Researcher: The target is CbiX, a bacterial protein of cobalamin biosynthesis, possibly just one domain of it. The binder is a nanobody of 119 residues, numbered sequentially along its chain.

Target sequence: MRAILLLGHGSKADGANQSMYQIAQLIKEKGGYETVECAFLGLSPPFIHHGIERCVSQGAREIIVIPYFLLAGEHVRRDLPKKVDEEKEKYPETDIILGPPIGFHPKLAEIILERINEVDGHNKRSQRY

Starting nanobody: QVQLAETGGGLVQPGGARTLSCAASESISSFNIMGWYRQAPGKPRELVAEIMSDGDTYYGDSLKGRFTISRDNAANTVNLQMNNLAPEDTALYYCNAITRIGLRDKNYWGQGTQVTVSS

This is the structural model for those sequences.
């Protein structure tokens, strides 16, 4: 069974990570994955080791880790592969794969254009969000 | 509403030891993960130690070997034994607990207990 682990930066605020959980739910529903988990690099748990453990406990033999970042700073590029390697050592019977971050993708431009249009529509008609 | 209460903070001499305790308003067996974090002035909050429901523990990179997290089911506390304390261990220490709701994790935090290592 292939599981997906979305990996974000994390936030102290209770609701700040809400959009990532909403995306995880959509990936599960639209992608047909039995297991989609969220974890964070820092600030508040769950951390990557919690997310990996949850995937394994649900029967995952393959875990695709997707960094939920638009920008990958030096610490992310250096530290994240090491953290993933630590989990590979802990779970030798599970194939843990670090995928690419969101980064650049043409669909991001489409999303930004939609947000711009929402501003125009909101200003023009004073409509609710 | 889950409430967490930390005790055991205070002033300690360098090289000393101290045990922090976190009491919960619910059974500690109801949480998937419990842990201790600390925050020194002007620094981000960092993981000190955590204990999972199966008893597995995890420690912050710089703290392994000096600190030990444990669960005391009889007292309904999660404890942090700190040894060989140094001025750099001066911080506000927070208890954390996590429950799971659907796909989401709900974090609960205590108000913290101050540990001050004198120089």
């Amino acid at each position: 069974m292939r599981a997906i682990l979305l990996l974000g930066h994390g936030s102290k605020a209770d609701g700040a990570n809400q959009s990532m959980y909403q995306i995880a739910q959509l990936i599960k529903e639209k992608g047909g994955y039995e297991t989609v988990e969220c974890a964070f690099l820092g600030l508040s748990p769950p951390f990557i080791h919690h997310g990996i453990e949850r995937c394994v406990s649900q029967g995952a033999r393959e875990i695709i880790v997707i960094p939920y970042f638009l920008l990958a700073g030096e610490h992310v590029r250096r530290d994240l592969p090491k953290k993933v390697d630590e989990e590979k050592e802990k779970y030798p019977e599970t194939d843990i794969i670090l995928g690419p971050p969101i980064g650049f993708h043409p669909k991001l431009a489409e999303i930004i254009l939609e947000r711009i249009n929402e501003v125009d529509g909101h200003n023009k008609r004073s409509q609710r969000y | 509403q889950v409430q967490l209460a930390e005790t055991g903070g205070g002033l300690v001499q360098p090289g000393g030891a101290r045990t922090l305790s976190c009491a919960a308003s619910e059974s500690i067996s109801s949480f998937n993960i419990m842990g201790w974090y600390r925050q020194a002035p002007g620094k981000p909050r960092e993981l000190v130690a955590e204990i999972m429901s199966d008893g597995d523990t995890y420690y912050g990179d710089s703290l392994k070997g000096r600190f030990t997290i444990s669960r005391d089911n009889a007292a309904n506390t999660v404890n942090l034994q700190m040894n060989n304390l140094a001025p750099e261990d001066t911080a506000l220490y927070y208890c954390n607990a996590i429950t799971r709701i659907g796909l989401r994790d709900k974090n609960y935090w205590g108000q913290g207990t101050q540990v001050t290592v004198s120089s």

What is the site like?

Modeller: It includes a target loop carrying P45, P46 and F47, followed by a helix bearing H49, H50, E53 and R54. E37 lies on a strand, and Y21, E87 and K90 on other helices. Every structure here is computed, and every effect on binding is a judgement from how a prediction model rates the interface, not a measurement.

Researcher: The starting nanobody is our template, the best design so far. What do Y58G in CDR2 and R100Y in CDR3 do to it?

Modeller: That design ranks worse. It loses an aromatic ring in one loop and trades a positive charge for a ring in the other. Neither it nor the template has a reliable placement on the target, so contacts cannot explain the drop.

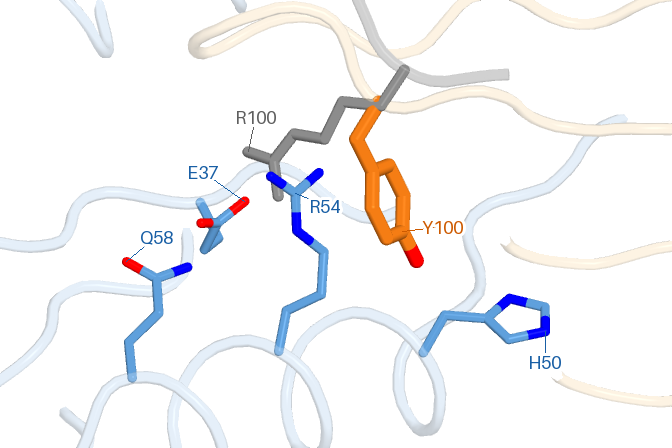
R100Y near target E37, H50, R54 and Q58, with the old side chain gray, the new one orange and target residues blue. Throughout, dashed lines are the polar contacts of just the one model drawn; the discussion ignores those that don't recur across predictions.

Researcher: What about N96Y, at the base of CDR3?

Modeller: The modelled interface deteriorates. A small amide becomes a bulky ring, but the docking stays too uncertain to say what the ring meets.

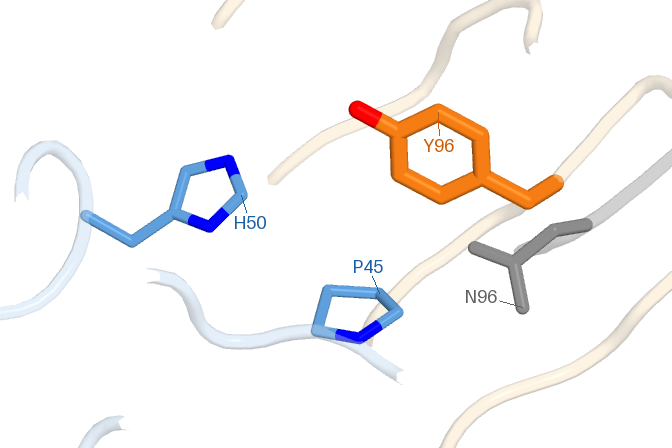
N96Y with target P45 and H50.

Researcher: And R104V, further along that loop?

Modeller: It ranks about the same, so the template stays. Replacing a long cationic side chain with a short hydrophobic one makes little difference while the nanobody has no settled position.

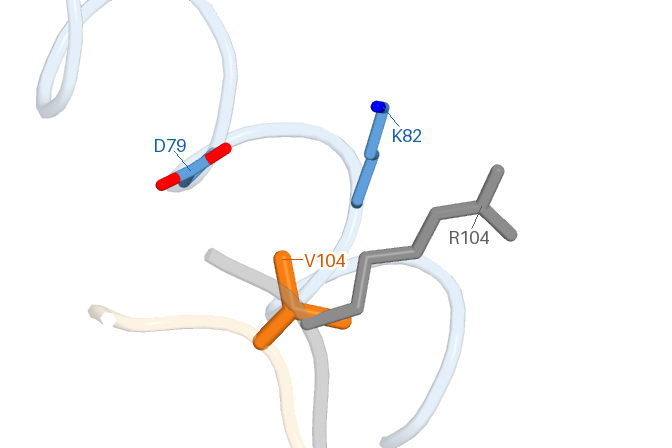
R104V with target D79 and K82, the old binder laid onto the new pose.

Researcher: Suppose I98A is paired with R100Y, both in CDR3.

Modeller: The pair underperforms in silico. Alanine offers less hydrophobic surface than isoleucine, and the arginine's charge is gone, but with no dependable pose I cannot divide the blame.

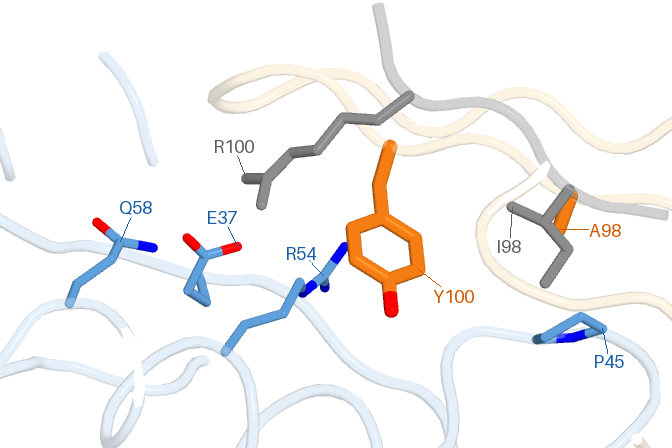
I98A and R100Y with target E37, P45, R54 and Q58.

Researcher: How does R100Y fare alone?

Modeller: It ranks worse too, so this mutation is enough to cause a drop. That suggests arginine supplies something tyrosine cannot, perhaps its charge, though the uncertain docking identifies no partner.

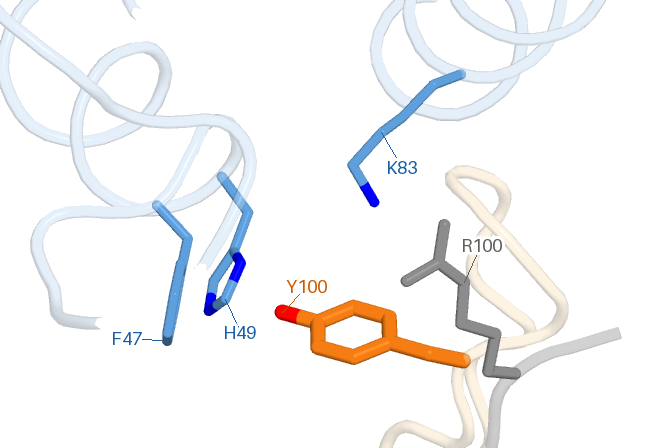
R100Y with target F47, H49 and K83, the old binder laid onto the new pose.

Researcher: Take E50A in CDR2 with L103S in CDR3.

Modeller: Here the modelled interface deteriorates. Both side chains shrink, one losing an acid and the other a hydrophobic tip. No trustworthy pose shows which matters.

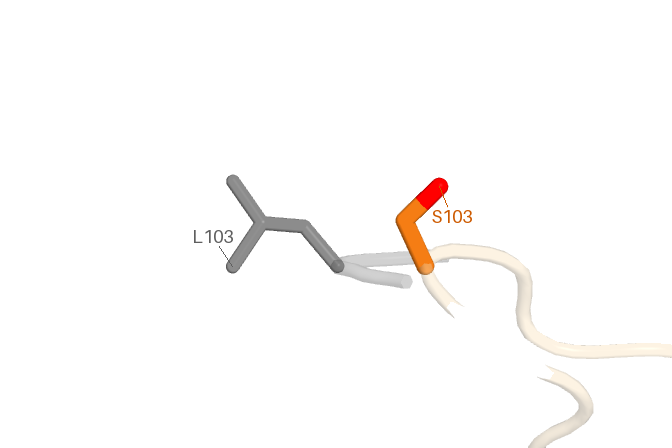
L103S, the old binder laid onto the new pose, with no target residue close enough to draw.

Researcher: What happens with N96R and D105N in CDR3?

Modeller: That design underperforms the template in silico. Adding a base and neutralising an acid makes the loop more positive, and the nanobody still finds no definite position.

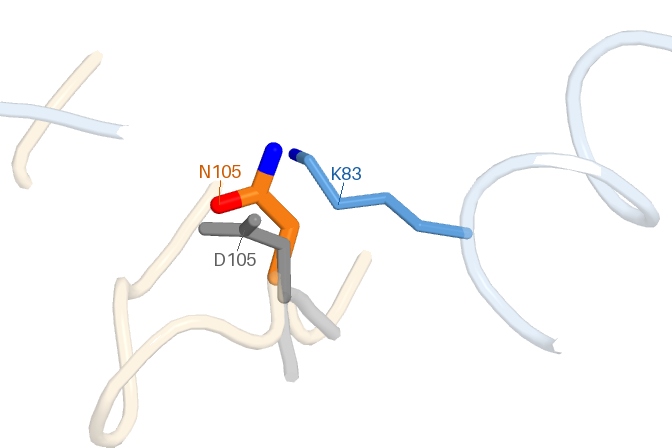
D105N with target K83, the old binder laid onto the new pose.

Researcher: And E50L in CDR2 with D105V in CDR3?

Modeller: The ranking is worse. Two acids become hydrophobic residues, giving up their ability to form side-chain hydrogen bonds, but there are no credible contacts to interpret.

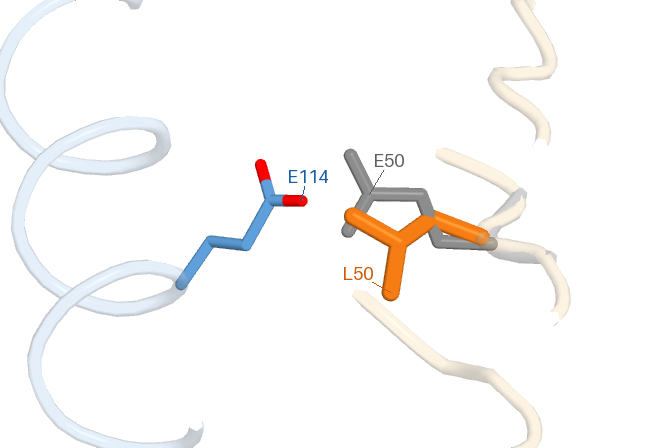
E50L with target E114, the old binder laid onto the new pose.

Researcher: How about I33L in CDR1 with N107L in CDR3?

Modeller: The modelled interface deteriorates. The first mutation only shifts a branch point, while the second removes a polar amide. The placement remains unresolved, and so does the cause.

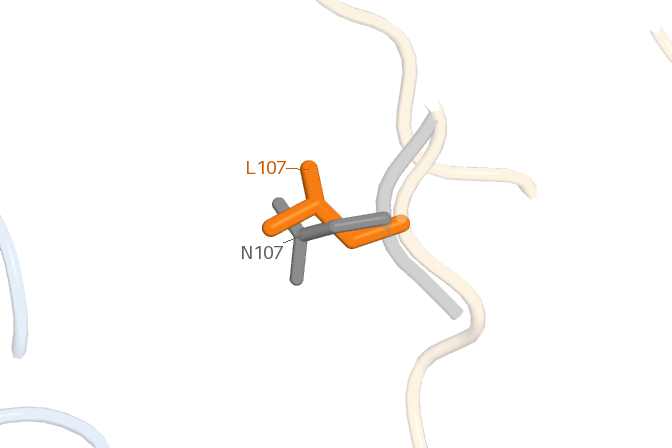
N107L, the old binder laid onto the new pose, with no target residue close enough to draw.

Researcher: What if R100Y comes with N107H, also in CDR3?

Modeller: It ranks worse, again without a convincing pose. R100Y is unfavorable alone, so all we learn of the histidine is that it does not make up the loss.

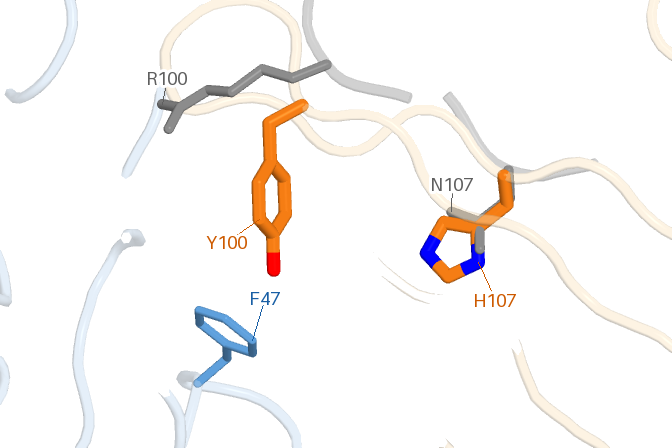
R100Y and N107H with target F47, the old binder laid onto the new pose.

Researcher: Consider L103Y and N107W in the same loop.

Modeller: They underperform in silico. Large aromatics can bury a lot of surface given a matching hollow, but the prediction finds no secure fit for these.

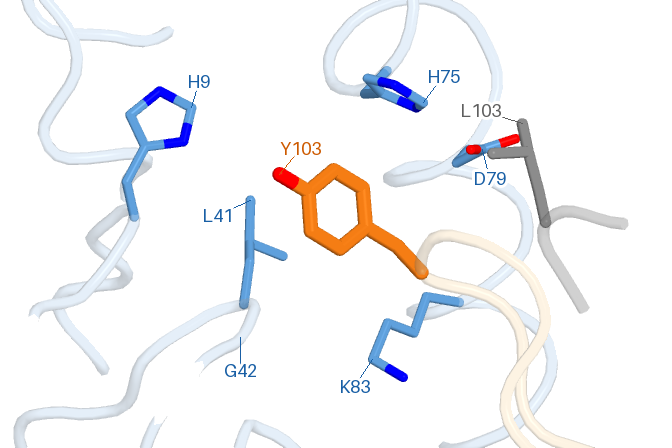
L103Y with target H9, L41, G42, H75, D79 and K83, the old binder laid onto the new pose.

Researcher: And R100G with R104E, in CDR3?

Modeller: This design ranks worse. The loop loses two positive charges and gains an acid and a flexible glycine. Its docking is too doubtful to separate those effects, and the starting nanobody remains the template.

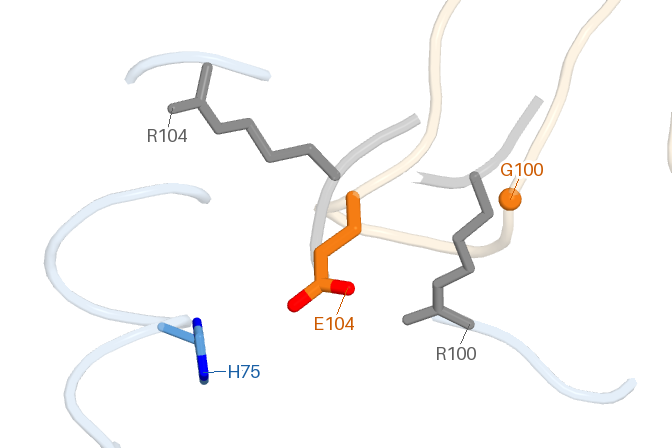
R100G and R104E with target H75, the old binder laid onto the new pose.

Researcher: What do D54N and Y58R do in CDR2?

Modeller: The modelled interface improves, and this becomes the template. The nanobody now takes a defined position. Its R58 lies against target H49, hydrogen bonds to it and forms a salt bridge with target E87, though it also approaches the like charge of target K90. Binder N54 makes no consistent contact. The arginine may help anchor the pose, or losing the acid at 54 may matter, but the two mutations arrive together.

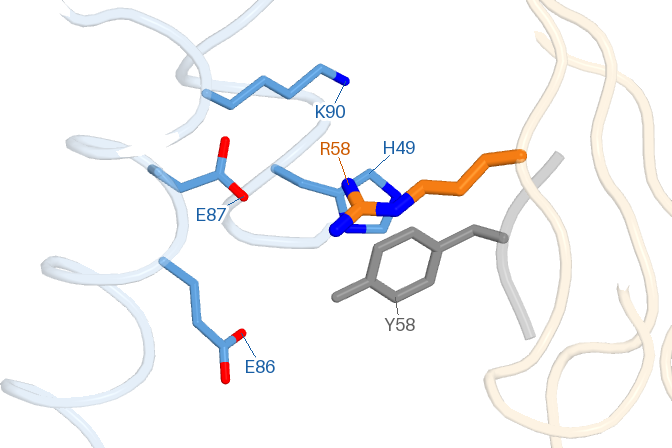
Y58R with target H49, E86, E87 and K90.

Researcher: On that template, what about R100N and R104F in CDR3?

Modeller: The design ranks far worse and is dropped. In the template, binder R100 forms a salt bridge with target E37 and rests against target R54, despite their shared charge. Binder R104 hydrogen bonds to target Q18 and lies against target Y21. With both replaced, the defined pose disappears. Asparagine is shorter and uncharged, so losing the bridge is a plausible cause, consistent with every earlier design lacking R100 ranking worse. The phenylalanine may contribute too.

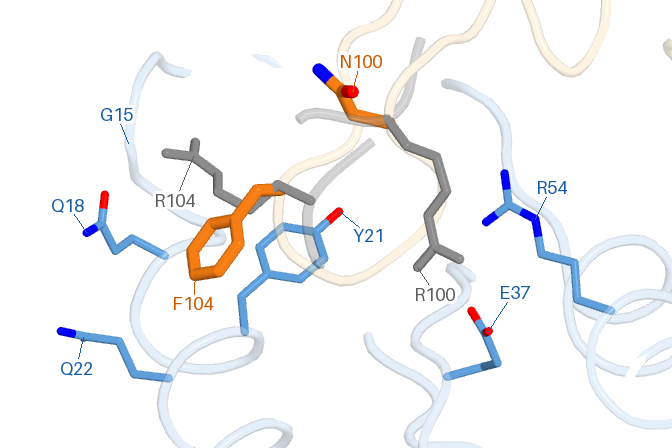
R100N and R104F with target Q18, Y21, E37 and R54, the variant laid onto the earlier design's pose.

Researcher: What does E50T do in CDR2?

Modeller: It outperforms the template in silico and replaces it. The binder's glutamate hydrogen bonds to target H49 and H50 and touches H50. Threonine gives up the bond to H49 but keeps both interactions with H50. New contacts appear around it: binder N32 hydrogen bonds to target R54, binder M52 settles against target H50, and binder N54 hydrogen bonds to target E53. My inference is that a shorter, still polar side chain lets the loops sit closer to this helix. Alanine and leucine lack that hydroxyl, though their designs carry other mutations and make imperfect comparisons.

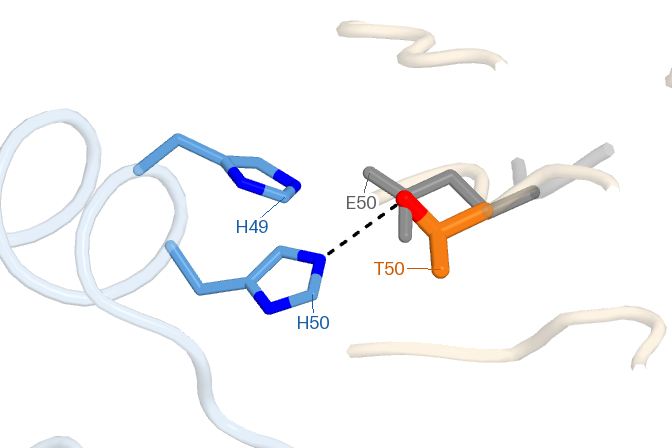
E50T with target H49 and H50.

Researcher: And N54S with R58Y, which restores the original tyrosine in CDR2?

Modeller: That ranks better, and both mutations go into the template. Binder S54 keeps asparagine's hydrogen bond to target E53. Binder Y58 still leans on target H49, losing arginine's salt bridge to target E87 but also its close approach to the positive target K90. Elsewhere, binder L47 in the framework meets target F47, and binder D56 now touches and hydrogen bonds to target H49. A snugger fit and relief of repulsion may outweigh the lost bridge, although neither mutation can be credited alone. Evidently the pose can hold without R58.

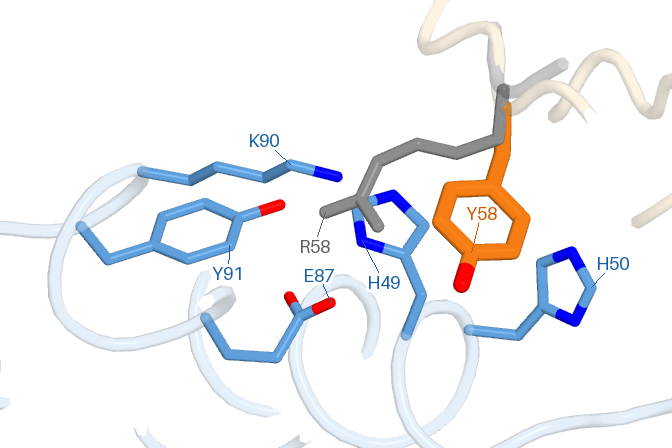
R58Y with target H49, H50, E87, K90 and Y91.

Researcher: How does D105W in CDR3 compare?

Modeller: The modelled interface deteriorates sharply, so the aspartate stays. Binder D105 touches target P46 and forms a salt bridge with target R54. Tryptophan contacts both and hydrogen bonds to the backbone of target C38, but cannot pair with the charge. Two hydrogen bonds elsewhere vanish, from binder N32 to target R54 and from binder N107 to the backbone of target P45. The acid probably holds R54 in place, and the bulky ring may displace its neighbours. The earlier designs with asparagine or valine here also lack that acid and rank worse.

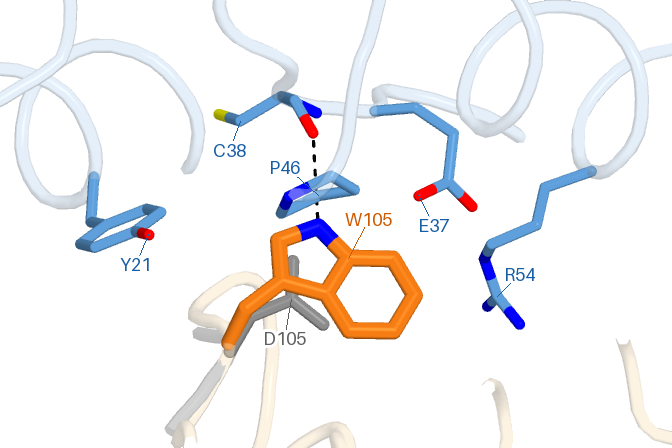
D105W with target Y21, E37, C38, P46 and R54.

Researcher: Which design is best overall?

Modeller: The template carrying T50, S54 and the restored Y58. It differs from the start only by E50T and D54S, yet ranks far better, with a moderately confident predicted interface.

Final nanobody: QVQLAETGGGLVQPGGARTLSCAASESISSFNIMGWYRQAPGKPRELVATIMSSGDTYYGDSLKGRFTISRDNAANTVNLQMNNLAPEDTALYYCNAITRIGLRDKNYWGQGTQVTVSS

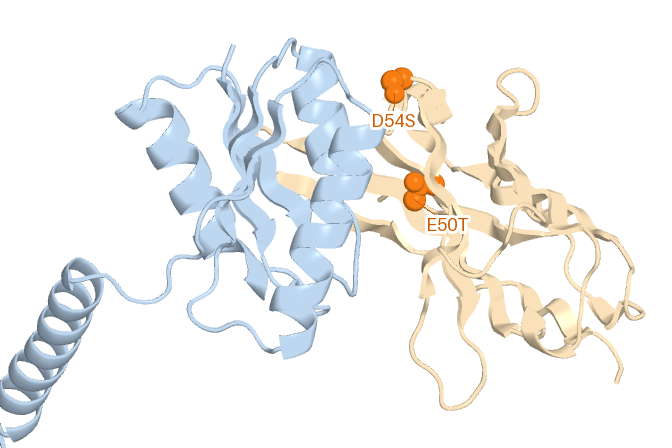
The whole final complex, with the target pale blue, the binder pale orange and side chains that differ from the start as orange spheres.

Researcher: So what does this target want from a binder?

Modeller: The predictions favor small, neutral hydrogen-bonding side chains at binder positions 50 and 54, facing target H50 and E53. Binder M52 adds packing against those two, while D56 and Y58 cover target H49. In CDR3 they favor complementary charges: arginine at 100 for target E37 and aspartate at 105 for target R54, which binder N32 also engages.

The target's P45, P46 and F47 form a nonpolar patch, met by the binder's I33, I98 and framework Y37, L47 and W109, with binder N107 bonding to its backbone. Binder L103 and R104 rest on the target helix carrying Y21, A24 and Q25. These supporting roles are inferred mostly from the modelled pose.

The predictions argue against removing the charge at binder 100 or 105, especially for an aromatic ring, and against restoring acids at both 50 and 54. Whether any of these designs really binds remains unknown.